The target is a phage tail fibre protein N-terminal domain-containing protein from Bacillota, possibly just one domain of it. Its site is an exposed beta strand and the neighboring strands and loops.

Target sequence: MNENSVITKTRRRKLCMAASDPEKPLAVITHVAFGNGGVNGSGEPLVPLETQTALNSELARYEVESVTYPAETTARYAVTIPKDALVGEEISEAALVDSDGDVVAIKTMYPKKKDEDVSFTFEFDDEF

Starting minibinder, 94 residues: RLPLFDPETGEPAFSAGRGFYRTIFDGDGDQLGPRQPVNAQPKDYRKAYRKALKKKPGLSDEEIEKILDQAERDFAFYIKYLKEMKEIRKALDR

Backbone model:
Amino acid sequence: MNENSVITKTRRRKLCMAASDPEKPLAVITHVAFGNGGVNGSGEPLVPLETQTALNSELARYEVESVTYPAETTARYAVTIPKDALVGEEISEAALVDSDGDVVAIKTMYPKKKDEDVSFTFEFDDEF
Amino acid sequence: RLPLFDPETGEPAFSAGRGFYRTIFDGDGDQLGPRQPVNAQPKDYRKAYRKALKKKPGLSDEEIEKILDQAERDFAFYIKYLKEMKEIRKALDR
Repeated sequence: MNENSVITKTRRRKLCMAASDPEKPLAVITHVAFGNGGVNGSGEPLVPLETQTALNSELARYEVESVTYPAETTARYAVTIPKDALVGEEISEAALVDSDGDVVAIKTMYPKKKDEDVSFTFEFDDEF
Repeated sequence: RLPLFDPETGEPAFSAGRGFYRTIFDGDGDQLGPRQPVNAQPKDYRKAYRKALKKKPGLSDEEIEKILDQAERDFAFYIKYLKEMKEIRKALDR
């Protein structure tokens, strides 16, 4: 169990509708959003709330560049923050965003300072 | 419960069951350190690393501590190191 991670209520509702209503298919994951609101005043990761509909302080979103399946019911989304993006920011939260623009999963982390001339590739596992 | 060591290599298993990873690349696209879980701390695994390294023949205690120091630099402390060097460069380049 991962205390720094949550599946949102929005996602649970959309899964319910996709399974029961043929006119409401499930939107696919298209982006990973990053923010700097994932830690408390001591720099420790917050426990995200399933009632959240957004990151605490979103900085940017990046298109998913690849999807792989490390396990039968696990999708792994890869995104890259380029060398000239988010320079000077301290990244501490990330979210999966679907094609409707809904935040469906959130993870928090210790702050990662984004420096110039480095890129970060993040891999976000989505487990069912 | 996840294994502490990769069964094929005998090295600590940092990626098992974590579900969120980061890899850092330099401006030329070369990888700057290992792929690791975003919340793994090198110091959290230093004791296990030391134990594994002591099983390898031909390493002195001094060599083991240098390897462990490098591993800490390659994880959480690497970003702190780059931040510190950037501030020093800014002060010199005004």

Binder residues 19 to 27 pair with the target's backbone from D117 to D125. Below, residues are the binder's unless marked as the target's, and the reference is the best design so far. All structures and binding effects are computed estimates, untested by experiment.

Imagine the starting binder with R22I and V38A, where R22 rests on target K112, F120 and F122, and V38 on target M109 and F122. How would its affinity compare?

Predicted affinity is higher, and this design becomes the reference. I22 keeps the same partners, while A38 gives up target M109 but retains its backbone hydrogen bond to target K112. Isoleucine plausibly suits the aromatic patch and removes a positive charge beside the lysine, though either edit could be responsible.

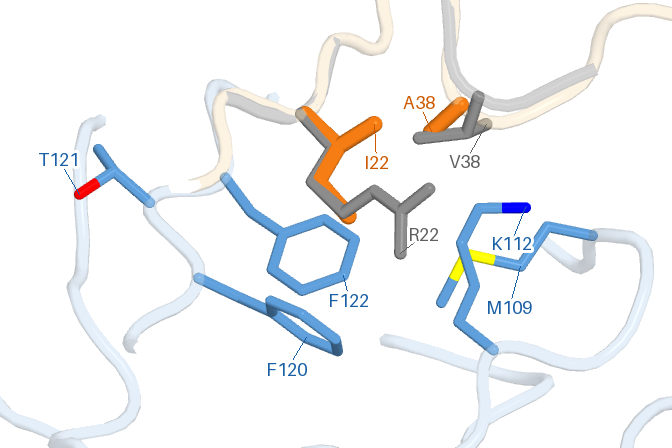
R22I and V38A near target M109, K112, F120 and F122, with old side chains gray, new ones orange and target residues blue. Throughout, dashed lines are the polar contacts of just the one model drawn; a bond that most other predictions lack is treated as absent in the text.

F20 nestles among target A94, K107, M109, F122 and F124, Y21 lies against target E123, and A38 touches target F122. What happens to binding with F20R, Y21H and A38Q?

It likely drops sharply. The binder cannot be placed reliably, so its new contacts are unknown. Putting arginine's charge into a largely hydrophobic pocket is one plausible cause.

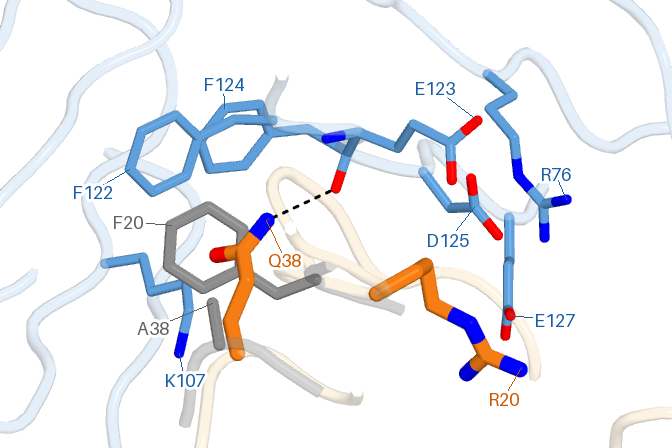
F20R and A38Q with target K107, F122, E123 and F124.

R73 has no lasting contact with the target, while F75 leans on target K112, K113 and F120. Is a design with R73K and F75D worse at binding?

No, it is predicted to be better, and both edits carry forward. D75 forms a salt bridge with target K113 despite nearby target E90, and K73 stays off the interface. Y78 and I79 also gain contacts with target K112 and D115 respectively, so their helix may sit better.

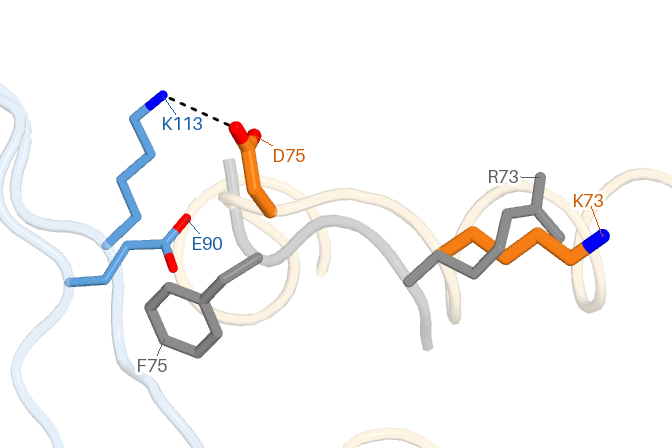
F75D and R73K with target E90 and K113, the old binder overlaid on the new pose.

R35 forms a salt bridge with target E123, close to target R76, and Y78 touches target K112. Is R35E with Y78V better, worse or a tie?

Worse, by prediction. E35 puts a negative charge beside target E123, and V78 loses steady contact with the target. Repulsion and lost packing probably outweigh new salt bridges from binder K83 to target D115 and D117.

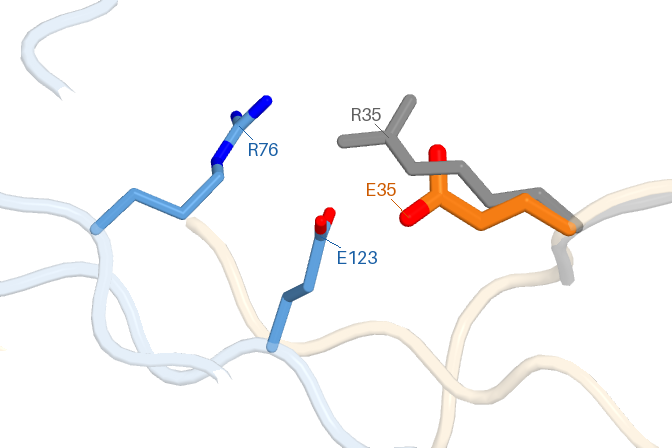
R35E beside target R76 and E123.

Y21 lies against target E123, and F25 pairs with the backbone of target S119. Does a design with Y21R and F25Y outperform the reference?

No, it is expected to underperform. Both backbone pairings survive, but R21 loses the tyrosine's packing and brings a positive charge near target R76, either of which may hurt.

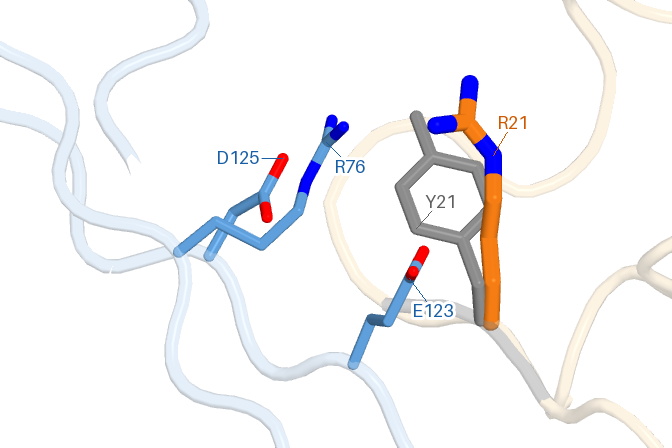
Y21R near target R76, E123 and D125.

Suppose the edits are Y21N, again at the ring on target E123, and A40E, where alanine grazes target Y110 and K112. How would affinity compare?

Predicted affinity is far lower. N21 keeps only the backbone pairing, E40 remains peripheral, and D75 loses its salt bridge to target K113. The missing ring may account for part of the loss.

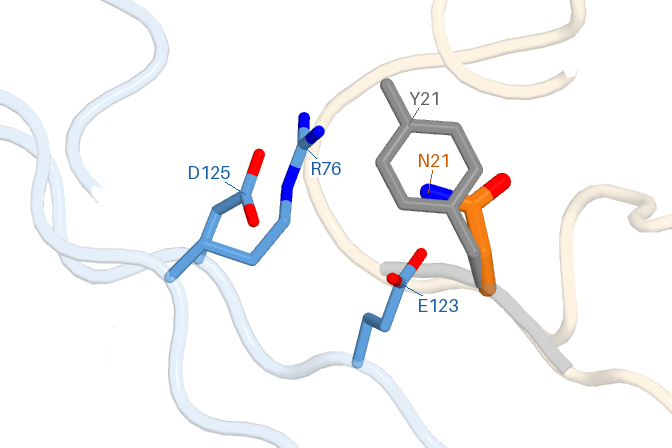
Y21N near target R76, E123 and D125.

I22 covers target K112, F120 and F122, and I24 covers target V118 and F120. What do I22H and I24H do to binding?

It likely falls steeply. H22 loses target F120, while H24 keeps its neighbors. Polar histidines are probably a poor match for this hydrophobic face of the target's strand.

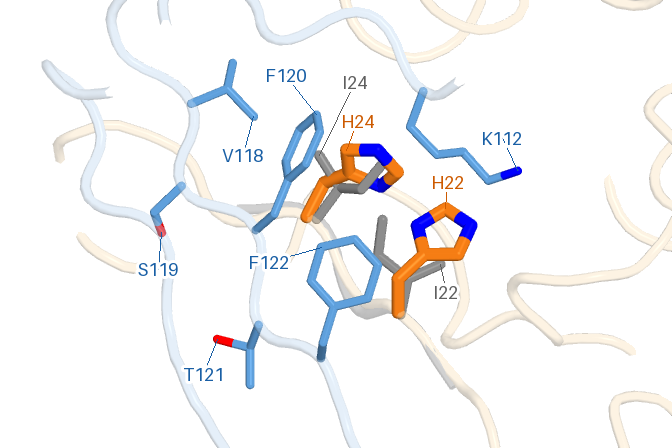
I22H and I24H against target K112, V118, F120 and F122.

D75 pairs its charge with target K113, while M85 has no regular partner on the target. Is a design with D75P and M85L worse?

Yes, it is predicted to be worse. P75 trades the salt bridge for a backbone hydrogen bond to target K113 and added packing on target E90 and P111. L85 stays off the interface, and I79 loses target D115. These mixed changes do not clearly explain the decline.

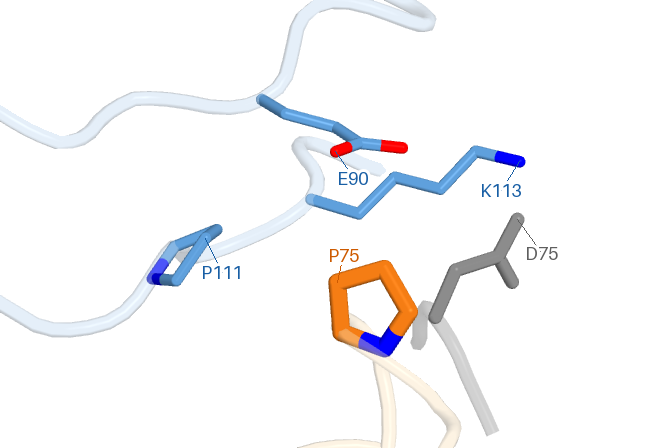
D75P beside target E90, P111 and K113.

R18 only brushes target N2 and K107, while R35 bridges to target E123. Which fits R18K with R35D: better, worse or tie?

Worse, by a wide predicted margin. K18 remains at the fringe, but D35 turns attraction to target E123 into repulsion, making the charge reversal the likelier cause.

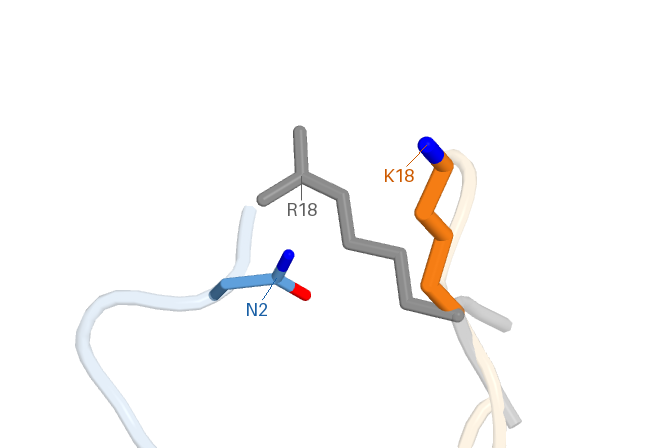
R18K near target N2.

Y21 and R35 both engage target E123, through packing and charge respectively. Does a design with Y21H and R35D outperform the reference?

No, its modeled binding is much weaker. The pose shifts, H21 retains only backbone pairing, and D35 sits near the like charge of target E123. Losing both side-chain holds on that glutamate probably matters.

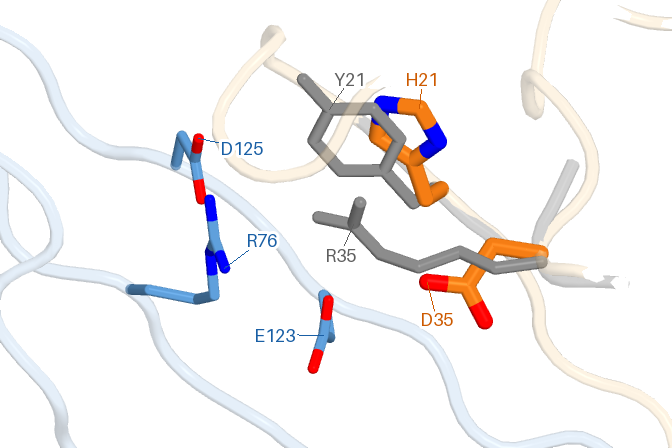
Y21H and R35D around target R76, E123 and D125.

Picture F20Y, in the pocket around target A94, M109 and F122, together with I79F, where isoleucine meets target D115, V118 and F120. How would affinity compare?

Computed affinity is far lower. In a shifted pose, Y20 hydrogen-bonds to the backbone of target T108 but leaves target A94 and F122, while F79 leaves target F120. The added hydroxyl may keep the ring from seating fully.

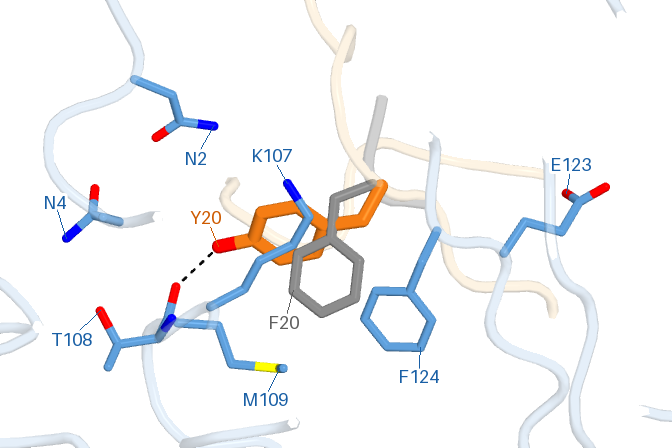
F20Y among target K107, T108, M109 and F124.

F25 pairs with target S119 through its backbone, and Q41 rests on target Y110. What happens to binding with F25L and Q41F?

It likely goes down a long way. Both contacts persist, so they offer little explanation. The effect may be indirect, since G27 loses its hydrogen bond to target K83 and D75 lets go of target K113.

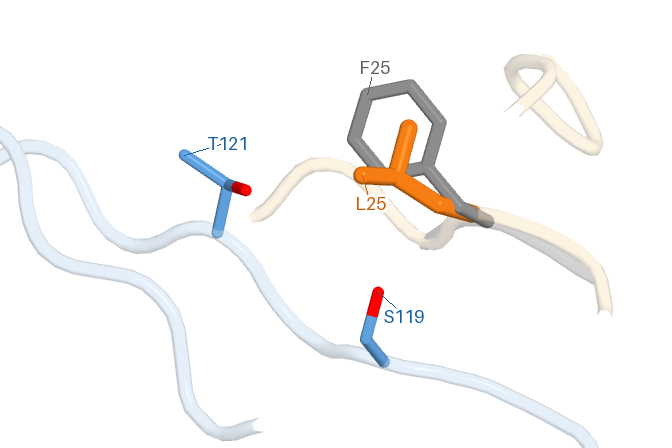
F25L beside target S119 and T121.

R18 skims target N2 and K107, F20 fills the target's pocket, and A76 just reaches target K113. Is a design with R18S, F20Y and A76Q worse?

Yes, it is predicted to be much worse. S18 gains a backbone hydrogen bond to target N2, and Q76 settles against target K113. Y20 again exchanges target A94 and F122 for a bond to target T108, which strengthens the suspicion that tyrosine fits poorly.

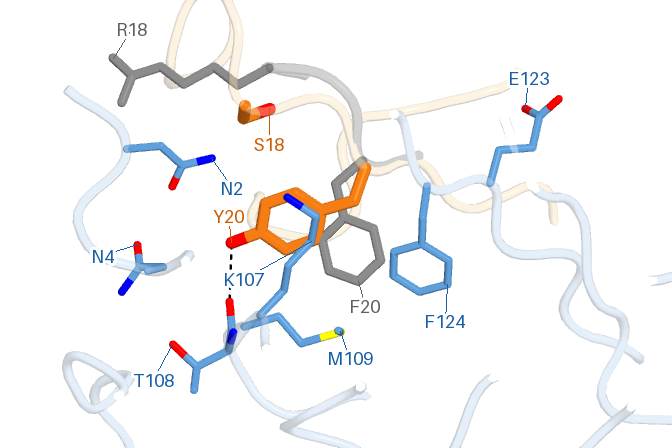
F20Y and R18S with target N2, K107, T108, M109 and F124.

I22 sits on target K112, F120 and F122, D75 bridges to target K113, and Y78 touches target K112. Do I22L, D75P and Y78L come out better, worse or tied?

Better, by prediction, and this design becomes the reference. Both leucines keep their predecessors' partners, while P75 touches target E90 and bonds to the backbone of target K113. Since D75P fares worse alongside M85L, the leucines may supply a better fit or help accommodate the proline.

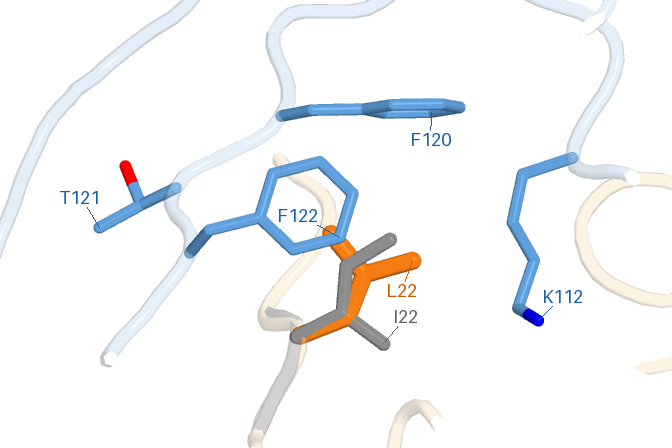
I22L against target K112, F120 and F122.

F25 pairs with target S119, and A40 lies at the edge of target Y110 and K112. Does a design with F25Y and A40L outperform the reference?

No, it is expected to underperform. Neither new side chain adds a contact. Hydrogen bonds from G27 to target K83 and from Q41 to target Y110 disappear, perhaps accounting for the decline.

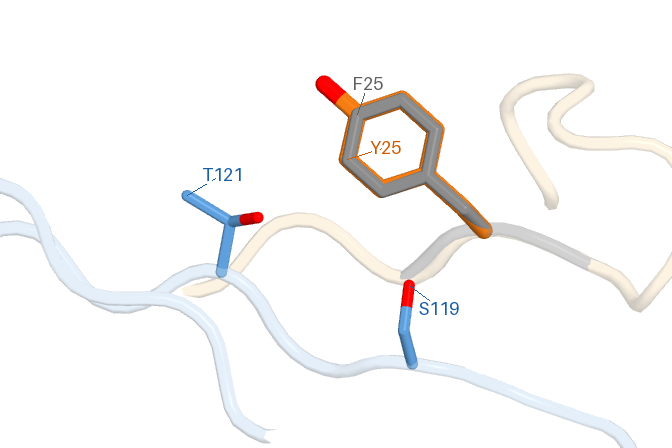
F25Y beside target S119 and T121.

Imagine G19S, L22R and T23S, where G19 and T23 pair with target D125 and T121, and L22 covers target K112, F120 and F122. How would affinity compare?

Predicted affinity is far lower. The edited positions keep their partners, but P75 loses target E90 and K113. Arginine probably sits badly between aromatic rings and a lysine, although the serines may contribute too.

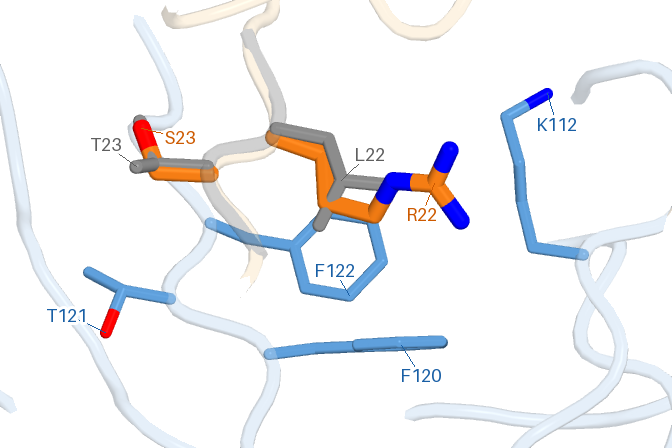
L22R and T23S against target K112, F120, T121 and F122.

With L22 on that same patch and F25 paired with target S119, what do L22Y and F25V do to binding?

It likely goes down. Y22 and V25 keep those contacts, but L78 loses target K112, and hydrogen bonds to target K83 and Y110 vanish. The bulkier tyrosine may crowd out neighboring packing.

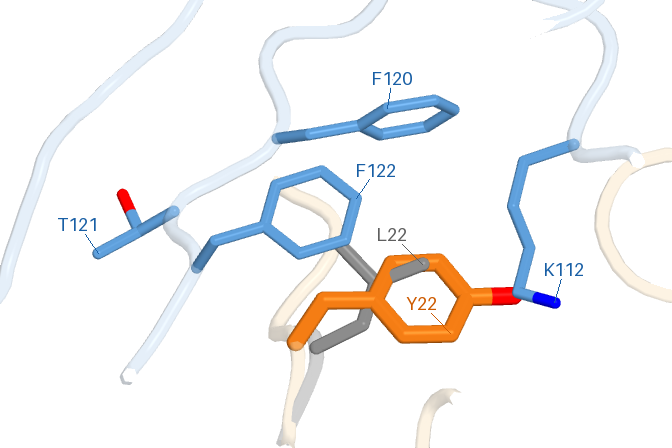
L22Y against target K112, F120 and F122.

F20 occupies the target's pocket, T23 pairs with target T121, and Q41 hydrogen-bonds to target Y110. Is a design with F20V, T23N and Q41M worse?

Yes, its modeled binding is far worse. V20 no longer reaches target A94 or M109, N23 keeps the backbone pairing, and M41 touches target Y110 without the hydrogen bond. An underfilled pocket is a likely contributor.

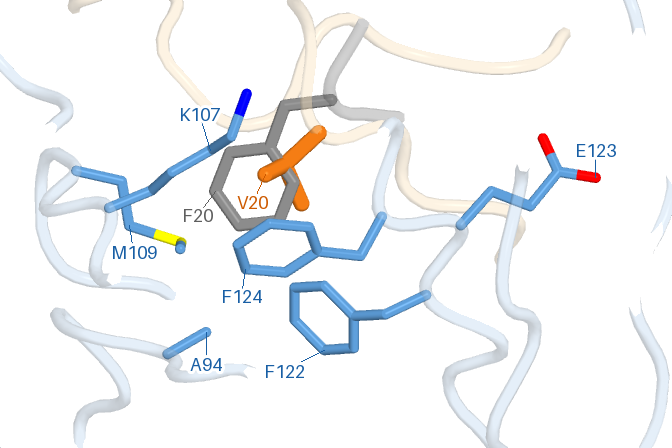
F20V among target A94, K107, M109, F122 and F124.

R18 brushes target M1, N2 and K107, G27 hydrogen-bonds to target K83 and D117, and the binder's own K83 grazes target D115. Are R18M, G27D and K83E together better, worse or a tie?

Much worse, by prediction. No reliable pose emerges, so any explanation is tentative. The new acids may repel target D115 and D117, and the loop may need glycine's flexibility.

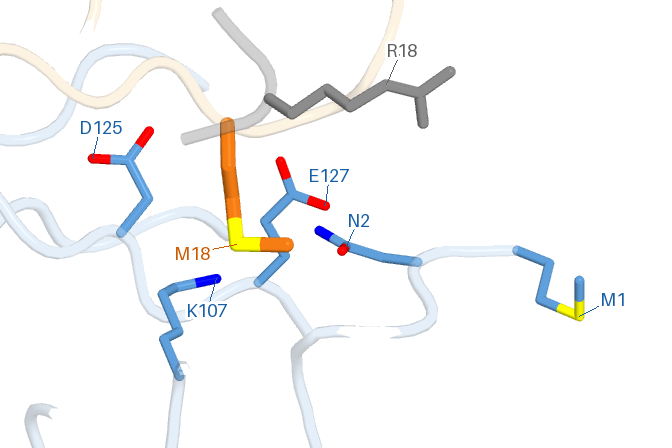
R18M near target M1, N2 and K107, with the variant overlaid on the earlier design's pose.

The best design overall carries R22L, V38A, R73K, F75P and Y78L relative to the start. Its interface is modeled with confidence, and it is predicted to bind far better than the starting binder.

Final sequence: RLPLFDPETGEPAFSAGRGFYLTIFDGDGDQLGPRQPANAQPKDYRKAYRKALKKKPGLSDEEIEKILDQAEKDPAFLIKYLKEMKEIRKALDR

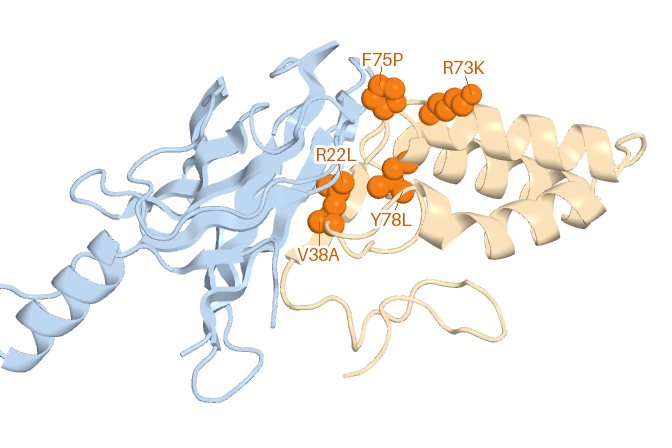
The final complex, with the target pale blue, the binder pale orange and side chains that differ from the start as orange spheres.

What does this target want from a binder?

The predictions favor a strand paired along target D117 to D125, with a glycine at each end and hydrophobic side chains on one face. That means phenylalanine at 20 to fill the pocket, leucine or isoleucine at 22 over target F120 and F122, and isoleucine at 24 over target V118 and F120. On the other face, they favor Y21 and the loop residue R35 holding target E123, and they favor keeping F25, though its contacts do not show why. Around the strand, the preferred design sets A38 on target F122, Q41 on target Y110, P75 against the backbone of target K113, L78 on target K112, and I79 on target V118 and F120.

The predictions disfavor charge, a hydroxyl or a small side chain at 20, replacing the tyrosine at 21, arginine or a ring at 22, histidine at 24, and an acid at 35. Because every design combines edits, these preferences are inferences, firmest where they recur, at binder positions 20, 21, 22 and 35.